User: How can a small helical binder grip a surface where greasy side chains lie among both positive and negative charges? The target is a bacterial double zinc ribbon domain-containing protein, and the starting design is a 64-residue minibinder.

Target: MKEILTGIADIIFPPRCIACGELLERHDPLPFCPPCMAGIHFIGSPLCPRCGTPFPAAEGEDHLCGGCLITERPYAVARSVGRYEETLLTAIHRFKYRGKTGIGDLLSRIMADFADKTWDMTVFERILPVPLHRRRLRERGFNQAVILARGLSKRFNIPLDFTALRRDLFTPPQVGLDRKQRLANVRGAFTVAHPERIVGRRLLLVDDVYTTGSTLTECARVLIRAKAEAVAILTLARAVYDHDRPPEPAPTSLE

Starting binder: MMSREEKFRRVVETVRRVMRARGLDPGSDQIDLGVLLEASRQTGLSARTVREFWAEYRREEARR

A model of the two together, with the target as the first chain:
Amino acid sequence: MKEILTGIADIIFPPRCIACGELLERHDPLPFCPPCMAGIHFIGSPLCPRCGTPFPAAEGEDHLCGGCLITERPYAVARSVGRYEETLLTAIHRFKYRGKTGIGDLLSRIMADFADKTWDMTVFERILPVPLHRRRLRERGFNQAVILARGLSKRFNIPLDFTALRRDLFTPPQVGLDRKQRLANVRGAFTVAHPERIVGRRLLLVDDVYTTGSTLTECARVLIRAKAEAVAILTLARAVYDHDRPPEPAPTSLE
Amino acid sequence: MMSREEKFRRVVETVRRVMRARGLDPGSDQIDLGVLLEASRQTGLSARTVREFWAEYRREEARR
Repeated sequence: MKEILTGIADIIFPPRCIACGELLERHDPLPFCPPCMAGIHFIGSPLCPRCGTPFPAAEGEDHLCGGCLITERPYAVARSVGRYEETLLTAIHRFKYRGKTGIGDLLSRIMADFADKTWDMTVFERILPVPLHRRRLRERGFNQAVILARGLSKRFNIPLDFTALRRDLFTPPQVGLDRKQRLANVRGAFTVAHPERIVGRRLLLVDDVYTTGSTLTECARVLIRAKAEAVAILTLARAVYDHDRPPEPAPTSLE
Repeated sequence: MMSREEKFRRVVETVRRVMRARGLDPGSDQIDLGVLLEASRQTGLSARTVREFWAEYRREEARR
């Protein structure tokens, strides 16, 4: 009975690719059509074990990237599902415009499956989304990171905390700024409102995209200064650039 | 099925290798979160088991 009703629902309202909108066969394991699946560039080894940036596939061992050799990171480890290009770029863009349509739930399942294969998630005591500034929340209507973090929280039974870390300081536009200027520009933008929830805890910090890492680095820095035991970072996608490349406006709205 | 002794040896070898790959001293007593998660992934053992075996190894090293 239930299988017949499920089959009828699939015929009437067939699932669609969240990147291009094309009809999907009901046996597709991910919510992407085959051409869009080919445009997903999942990140795996070889990669930087600290920040998760991938290396060309020519040689097979993980090693620290130049940036992580030179600069200490406040977070212990960062990982991303895939490269911020092609299919993932399109899916994340649609998520920002149509986040109330269930795209976020599907993306959070993809992120949760990646996390499950990547880490023993039982080490994490709290999941914290990167907060949006109130102005951006008003413009967009929601915080993508909260939706992703909620999906992870439900999947792994880890408490979601979206109030302990806050973004209260208005940050001027970062257009034309180099890496050092971008870090200075976000310095002080984040505060810990409830340090009792942070002290001594292993935390998972969640966002949709790791671009330059300035925002995520500053979030991790204030959490470590508030005496978190450790911070790990998880995102759907990351940009892969040369170390010193000037920042470009993301196709998504910048914070 | 691997014996406890084989699991212990694999954890110690893996943790030391992961520490070196991350630029950390393999003689460190404490295992940071990044090392813990990666060693757990590589060995297929839980993070709790990895931490417990590493603590046991470090206690044995301290007696020498």

Expert: It has to cover nonpolar surface without burying unpaired charges or crowding the backbone. The binder's first helix starts out beside target P49 and R50, its second lies across target W119, V123 and A230, and its third meets target D120. All structures and effects here come from computation, not from experiment.

User: The opening round is R22I+L37Y. Binder R22 rests on target P49 and hydrogen-bonds to its backbone, near target R50 and R79. Binder L37 lies against target W119 and V123. What happens?

Expert: Predicted affinity decreases sharply. No reliable binding arrangement emerges, so new contacts cannot be read. Tyrosine may be too bulky for the leucine's place, but either substitution could be responsible.

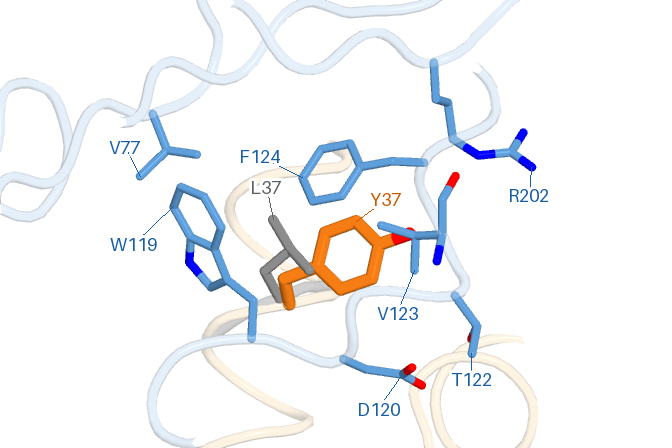
L37Y overlaid on the starting pose near target W119 and V123, with the old side chain gray, the new one orange and target residues blue. Each close-up shows one of several predicted models, with close polar atoms joined by dashes; some don't hold up in repeat predictions, and the text doesn't count them.

User: What about A21Y+L37D? A21 has no consistent contact, and L37 again leaves target W119 and V123.

Expert: The pair is predicted to destabilize the complex greatly, leaving the binder's placement uncertain. A carboxylate on that nonpolar patch would plausibly be costly, though A21Y may contribute.

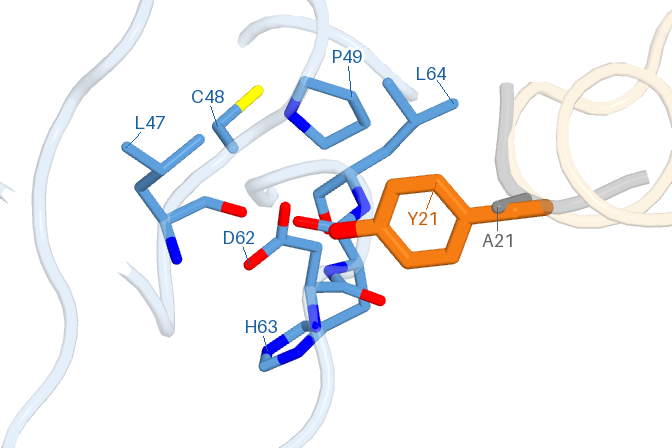
A21Y overlaid on the starting pose near target P49, H63 and L64.

User: And G34R, where the glycine just grazes target A76 and V77?

Expert: It is expected to hurt badly. The model finds no dependable fit, perhaps because the helix passes too close to the target to accommodate arginine.

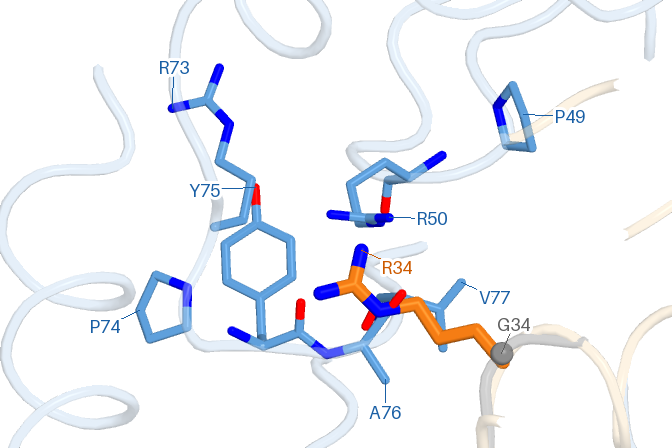
G34R overlaid on the starting pose near target A76 and V77.

User: Next is L33Q+A47S. L33 touches target V123 and A230, while A47 sits against target D120 and hydrogen-bonds to it through its own backbone.

Expert: This is predicted to be strongly deleterious, with no trustworthy pose. Both substitutions make nonpolar contact residues polar, and their effects cannot be separated.

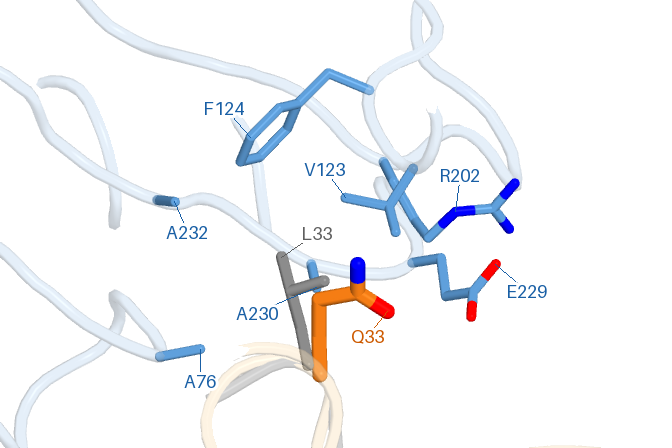
L33Q overlaid on the starting pose near target V123 and A230.

User: How does R22V+E38W fare? R22 contacts target P49, and E38 is near the like-charged target D62.

Expert: Predicted affinity falls steeply, and the docking becomes uncertain. Any relief of repulsion is apparently outweighed, perhaps by valine's short reach or tryptophan's bulk.

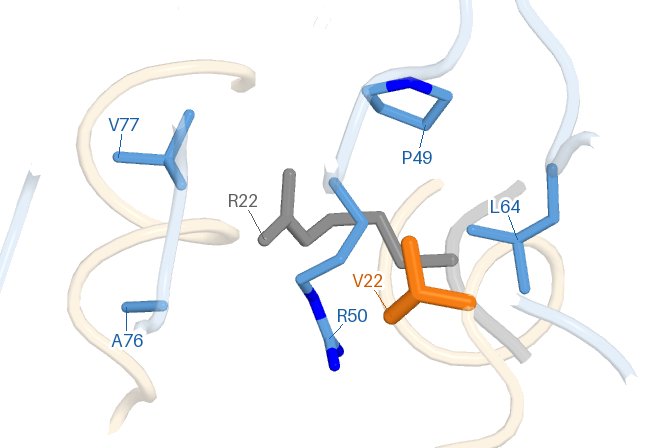
R22V beside target P49 and R50.

User: What does A47L do to the alanine's contact with target D120?

Expert: It is expected to hurt greatly, and no convincing complex forms. Leucine probably holds the binder's backbone too far away for the hydrogen bond.

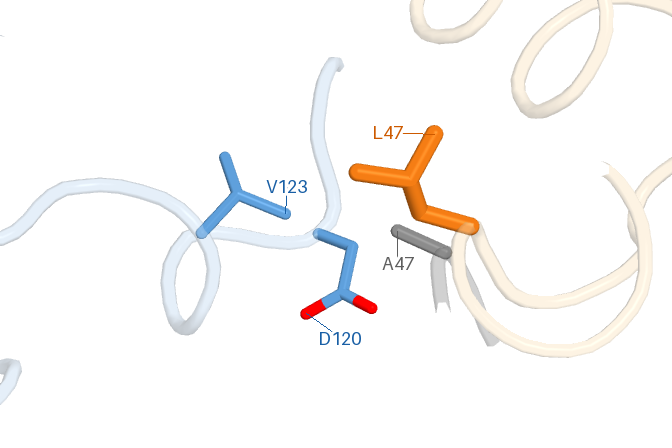
A47L beside target D120 and V123.

User: What about R22Y, replacing the arginine between target P49, R50 and R79?

Expert: Predicted affinity increases greatly, making this the current lead. Y22 keeps the P49 contact and backbone hydrogen bond and also leans on target R50. Binder D32 gains a salt bridge with R50, although binder R41 leaves target T118. Removing a positive charge while still covering P49 likely suits this arginine-rich spot.

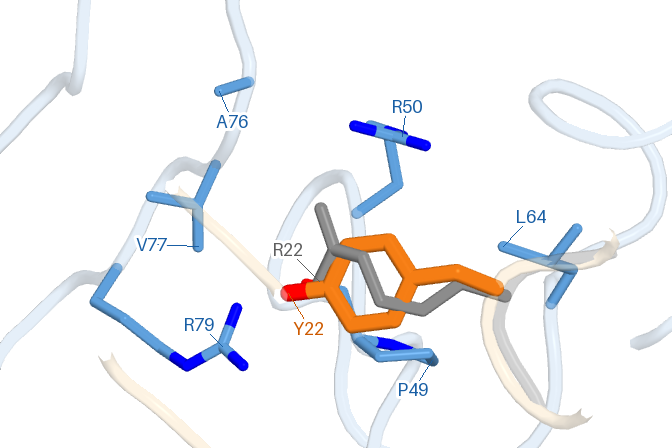
R22Y among target P49, R50 and R79.

User: With Y22 in place, what does L24F do? This loop leucine only brushes target R50.

Expert: It is predicted to destabilize the complex. The phenylalanine also just brushes R50, so the contacts offer no explanation.

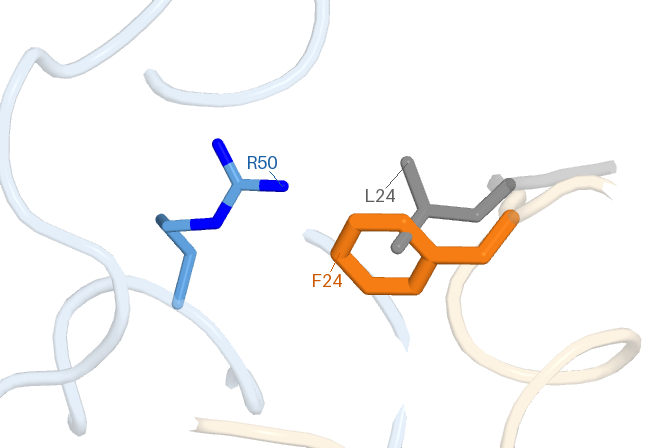
L24F near target R50.

User: And S40N+R48K, both at the fringe of target D120?

Expert: Predicted affinity decreases. Yet N40 meets D120 and hydrogen-bonds to its backbone, while K48 stays peripheral. Binder L37 reaches target F124, E38 pairs with target R79, and R41 regains target T118. Added contacts alone evidently do not ensure a better prediction.

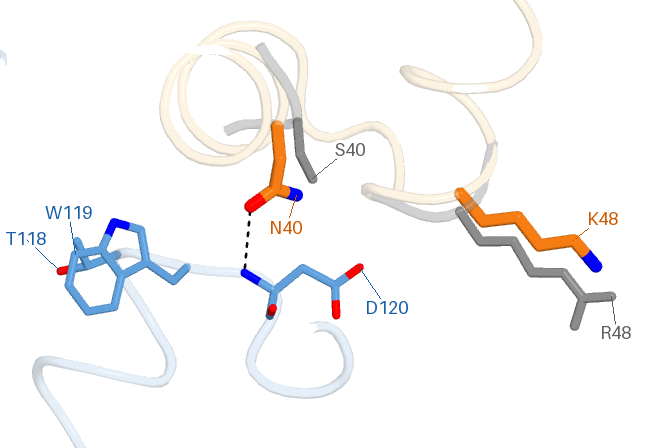
S40N+R48K near target T118, W119 and D120.

User: Next comes A21I+L33I. A21 skims target P49 and L64, and L33 lies on target V123 and A230.

Expert: The combination is expected to hurt. I21 stays marginal, while I33 keeps A230 but trades V123 for target A76 and R202. Isoleucine's branching near the backbone may fit less well than leucine's shape.

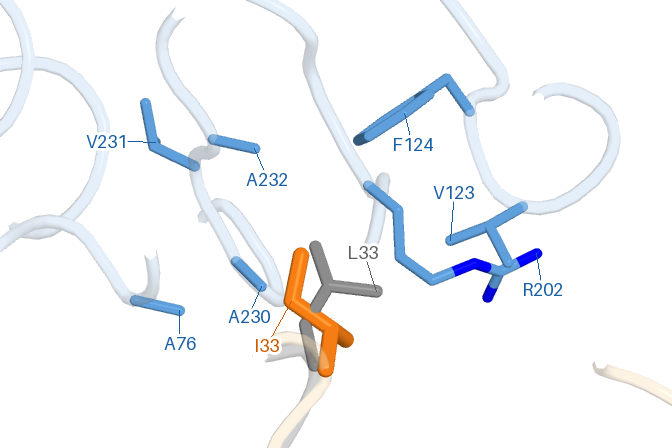
L33I among target A76, V123, R202 and A230.

User: What about Y22M+D25P? Y22 touches target P49 and R50 and makes the backbone hydrogen bond, while loop residue D25 has no regular partner.

Expert: This is predicted to be beneficial and becomes the current lead. M22 covers P49 without the hydrogen bond, P25 makes no lasting contact, and binder R41 returns to target T118. Methionine may mold to the surface, or proline may stiffen the loop, but neither is tested alone.

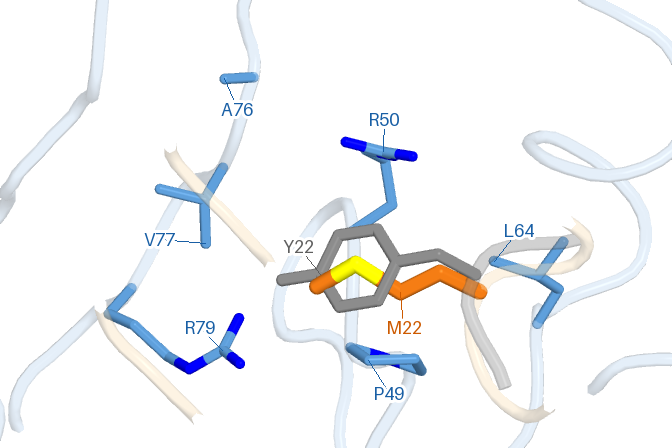
Y22M beside target P49 and R50.

User: How about L37Y+A47Y, at the contacts with target W119, V123 and D120?

Expert: Predicted affinity drops drastically, with no credible placement. Crowding seems likely, consistent with the earlier leucine at 47.

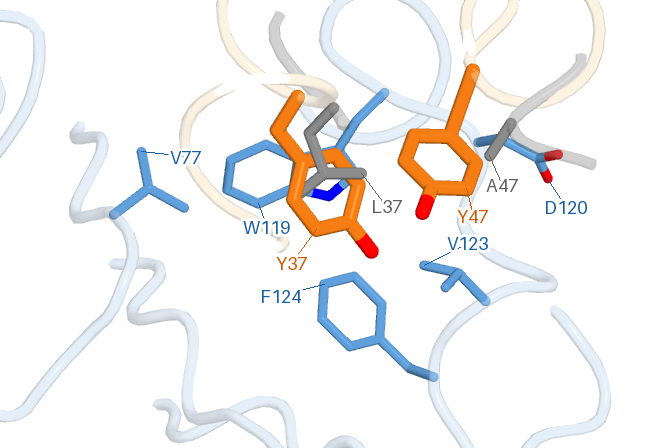
L37Y+A47Y near target W119, D120 and V123.

User: And A21E+R41K? A21 lightly meets target P49 and D62 through L64, and R41 rests on target T118.

Expert: They are predicted to be deleterious. E21 approaches target E61, and K41 only grazes target K117 and T118, though binder M22 reaches target R50. Acid-to-acid repulsion or the weakened T118 contact could account for it.

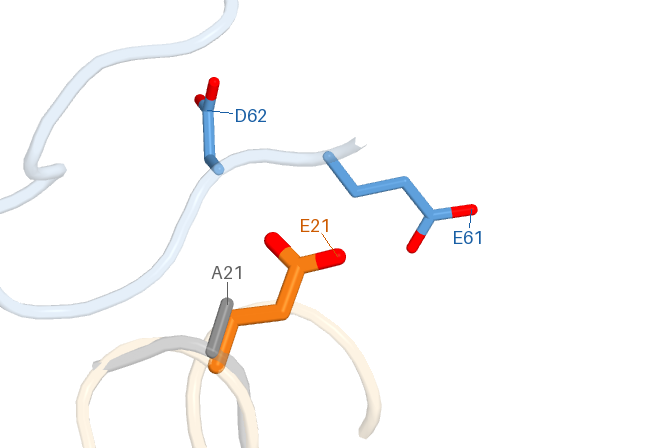
A21E near target E61 and D62.

User: What of G23V+L33I? G23 is just within reach of target L64, and L33 contacts target V123 and A230.

Expert: Predicted affinity declines. V23 settles against L64, I33 keeps both partners and adds target R202, and M22 reaches target R50. The contacts do not explain the loss, though the loop may need glycine's flexibility.

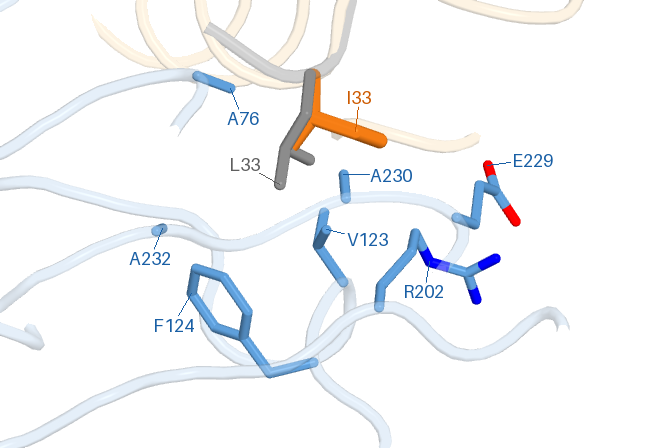
L33I among target V123, R202 and A230.

User: What does L37Q alone do at target W119 and V123?

Expert: It is predicted to destabilize the complex. Q37 keeps W119, meets target D120 and hydrogen-bonds to its backbone, and M22 touches target R50. However, both Q37 and binder L33 lose V123. The polar bond apparently cannot replace that hydrophobic cover.

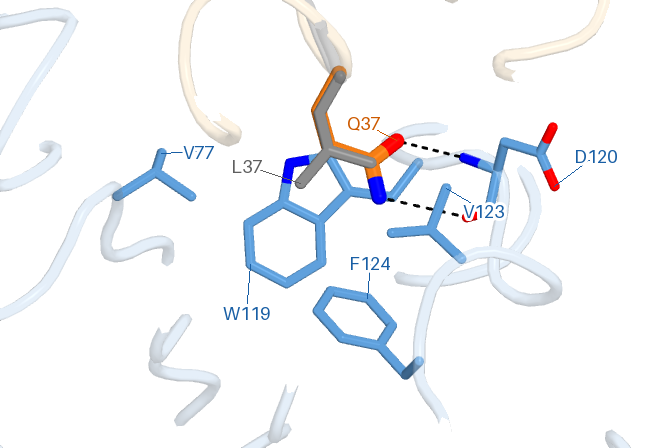
L37Q beside target W119, D120 and V123.

User: What about M19N+I31L? Neither original residue has a persistent target contact.

Expert: The pair is expected to help, and it becomes the current lead. Neither new residue engages the target, but M22 now lies against target R50. The effect is presumably indirect, since that contact also appears in less favorable variants.

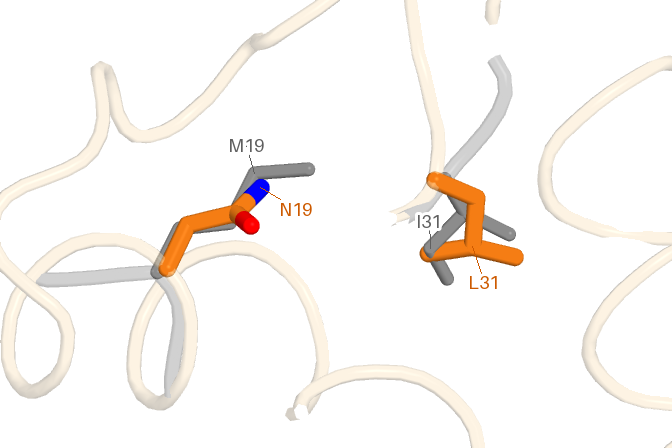
M19N+I31L, with no target residue close enough to be drawn.

User: And G34V+R48F? G34 skirts target A76 and V77, while R48 now has no stable partner.

Expert: A large decrease in affinity is predicted. V34 presses on V77, and F48 grazes target D120. Binder M22 adds target L64, and L33 adds A76. As with arginine, a side chain at 34 may displace the helix, although R48F could share the blame.

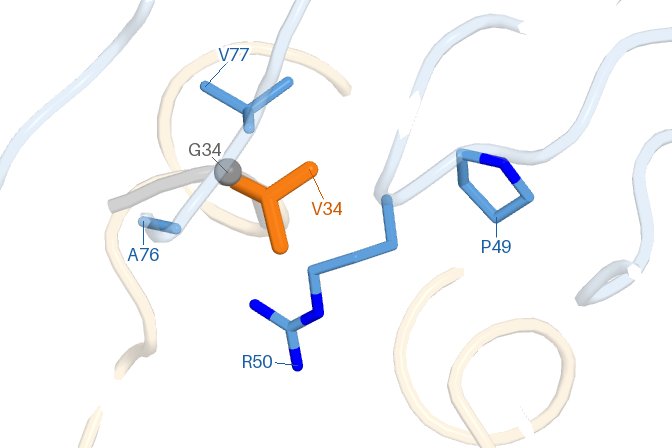
G34V beside target A76 and V77.

User: How does M22R+S46G fare? M22 lies on target P49 and R50, and S46 borders target D120.

Expert: It is expected to hurt. R22 touches P49 and hydrogen-bonds to the backbones of target P49 and A76, while G46 stays peripheral. But R22 sits near the positive R50, and binder D32 loses its salt bridge there. This fits the repulsion inferred earlier, though S46G may also matter.

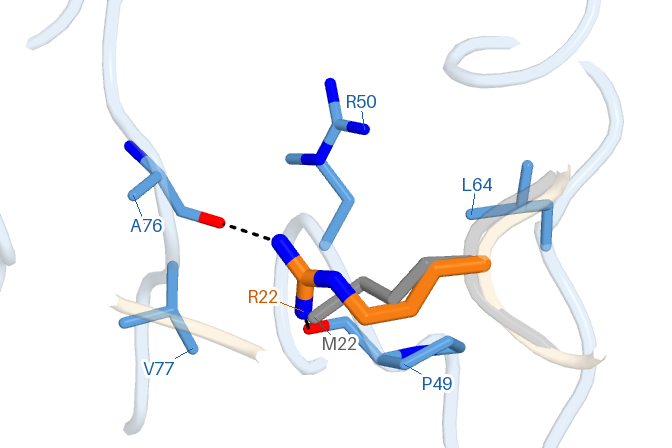
M22R among target P49, R50 and A76.

User: Which design comes out best, and what does this target want?

Expert: The best carries M19N+R22M+D25P+I31L, with a confidently modelled interface and much higher predicted affinity than the start.

Final binder: MMSREEKFRRVVETVRRVNRAMGLPPGSDQLDLGVLLEASRQTGLSARTVREFWAEYRREEARR

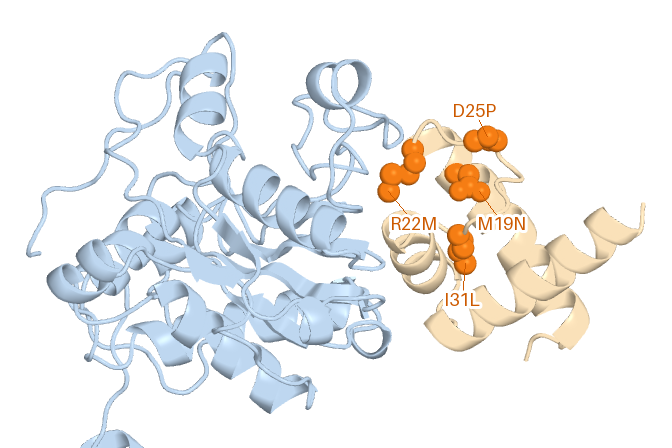
The final complex, with the target pale blue, the binder pale orange and side chains that differ from the start as orange spheres.

The predictions favor a sizable, uncharged residue such as methionine or tyrosine at binder position 22, covering target P49 and R50, with binder D32 free to pair with R50. Arginine there is disfavored, as are isoleucine and valine in the combinations tried.

They also favor leucines at binder 33 and 37 over the target's W119, V123 and A230 patch, where polar or reshaped replacements appear only in poorer variants. Binder 34 is best left as glycine beside target A76 and V77, and 47 as alanine against target D120. Binder R41 supplies a contact with target T118.

The changes to avoid are bulk at those close approaches, like charges near target R50 or E61, and hydrogen bonds gained at the expense of hydrophobic contact.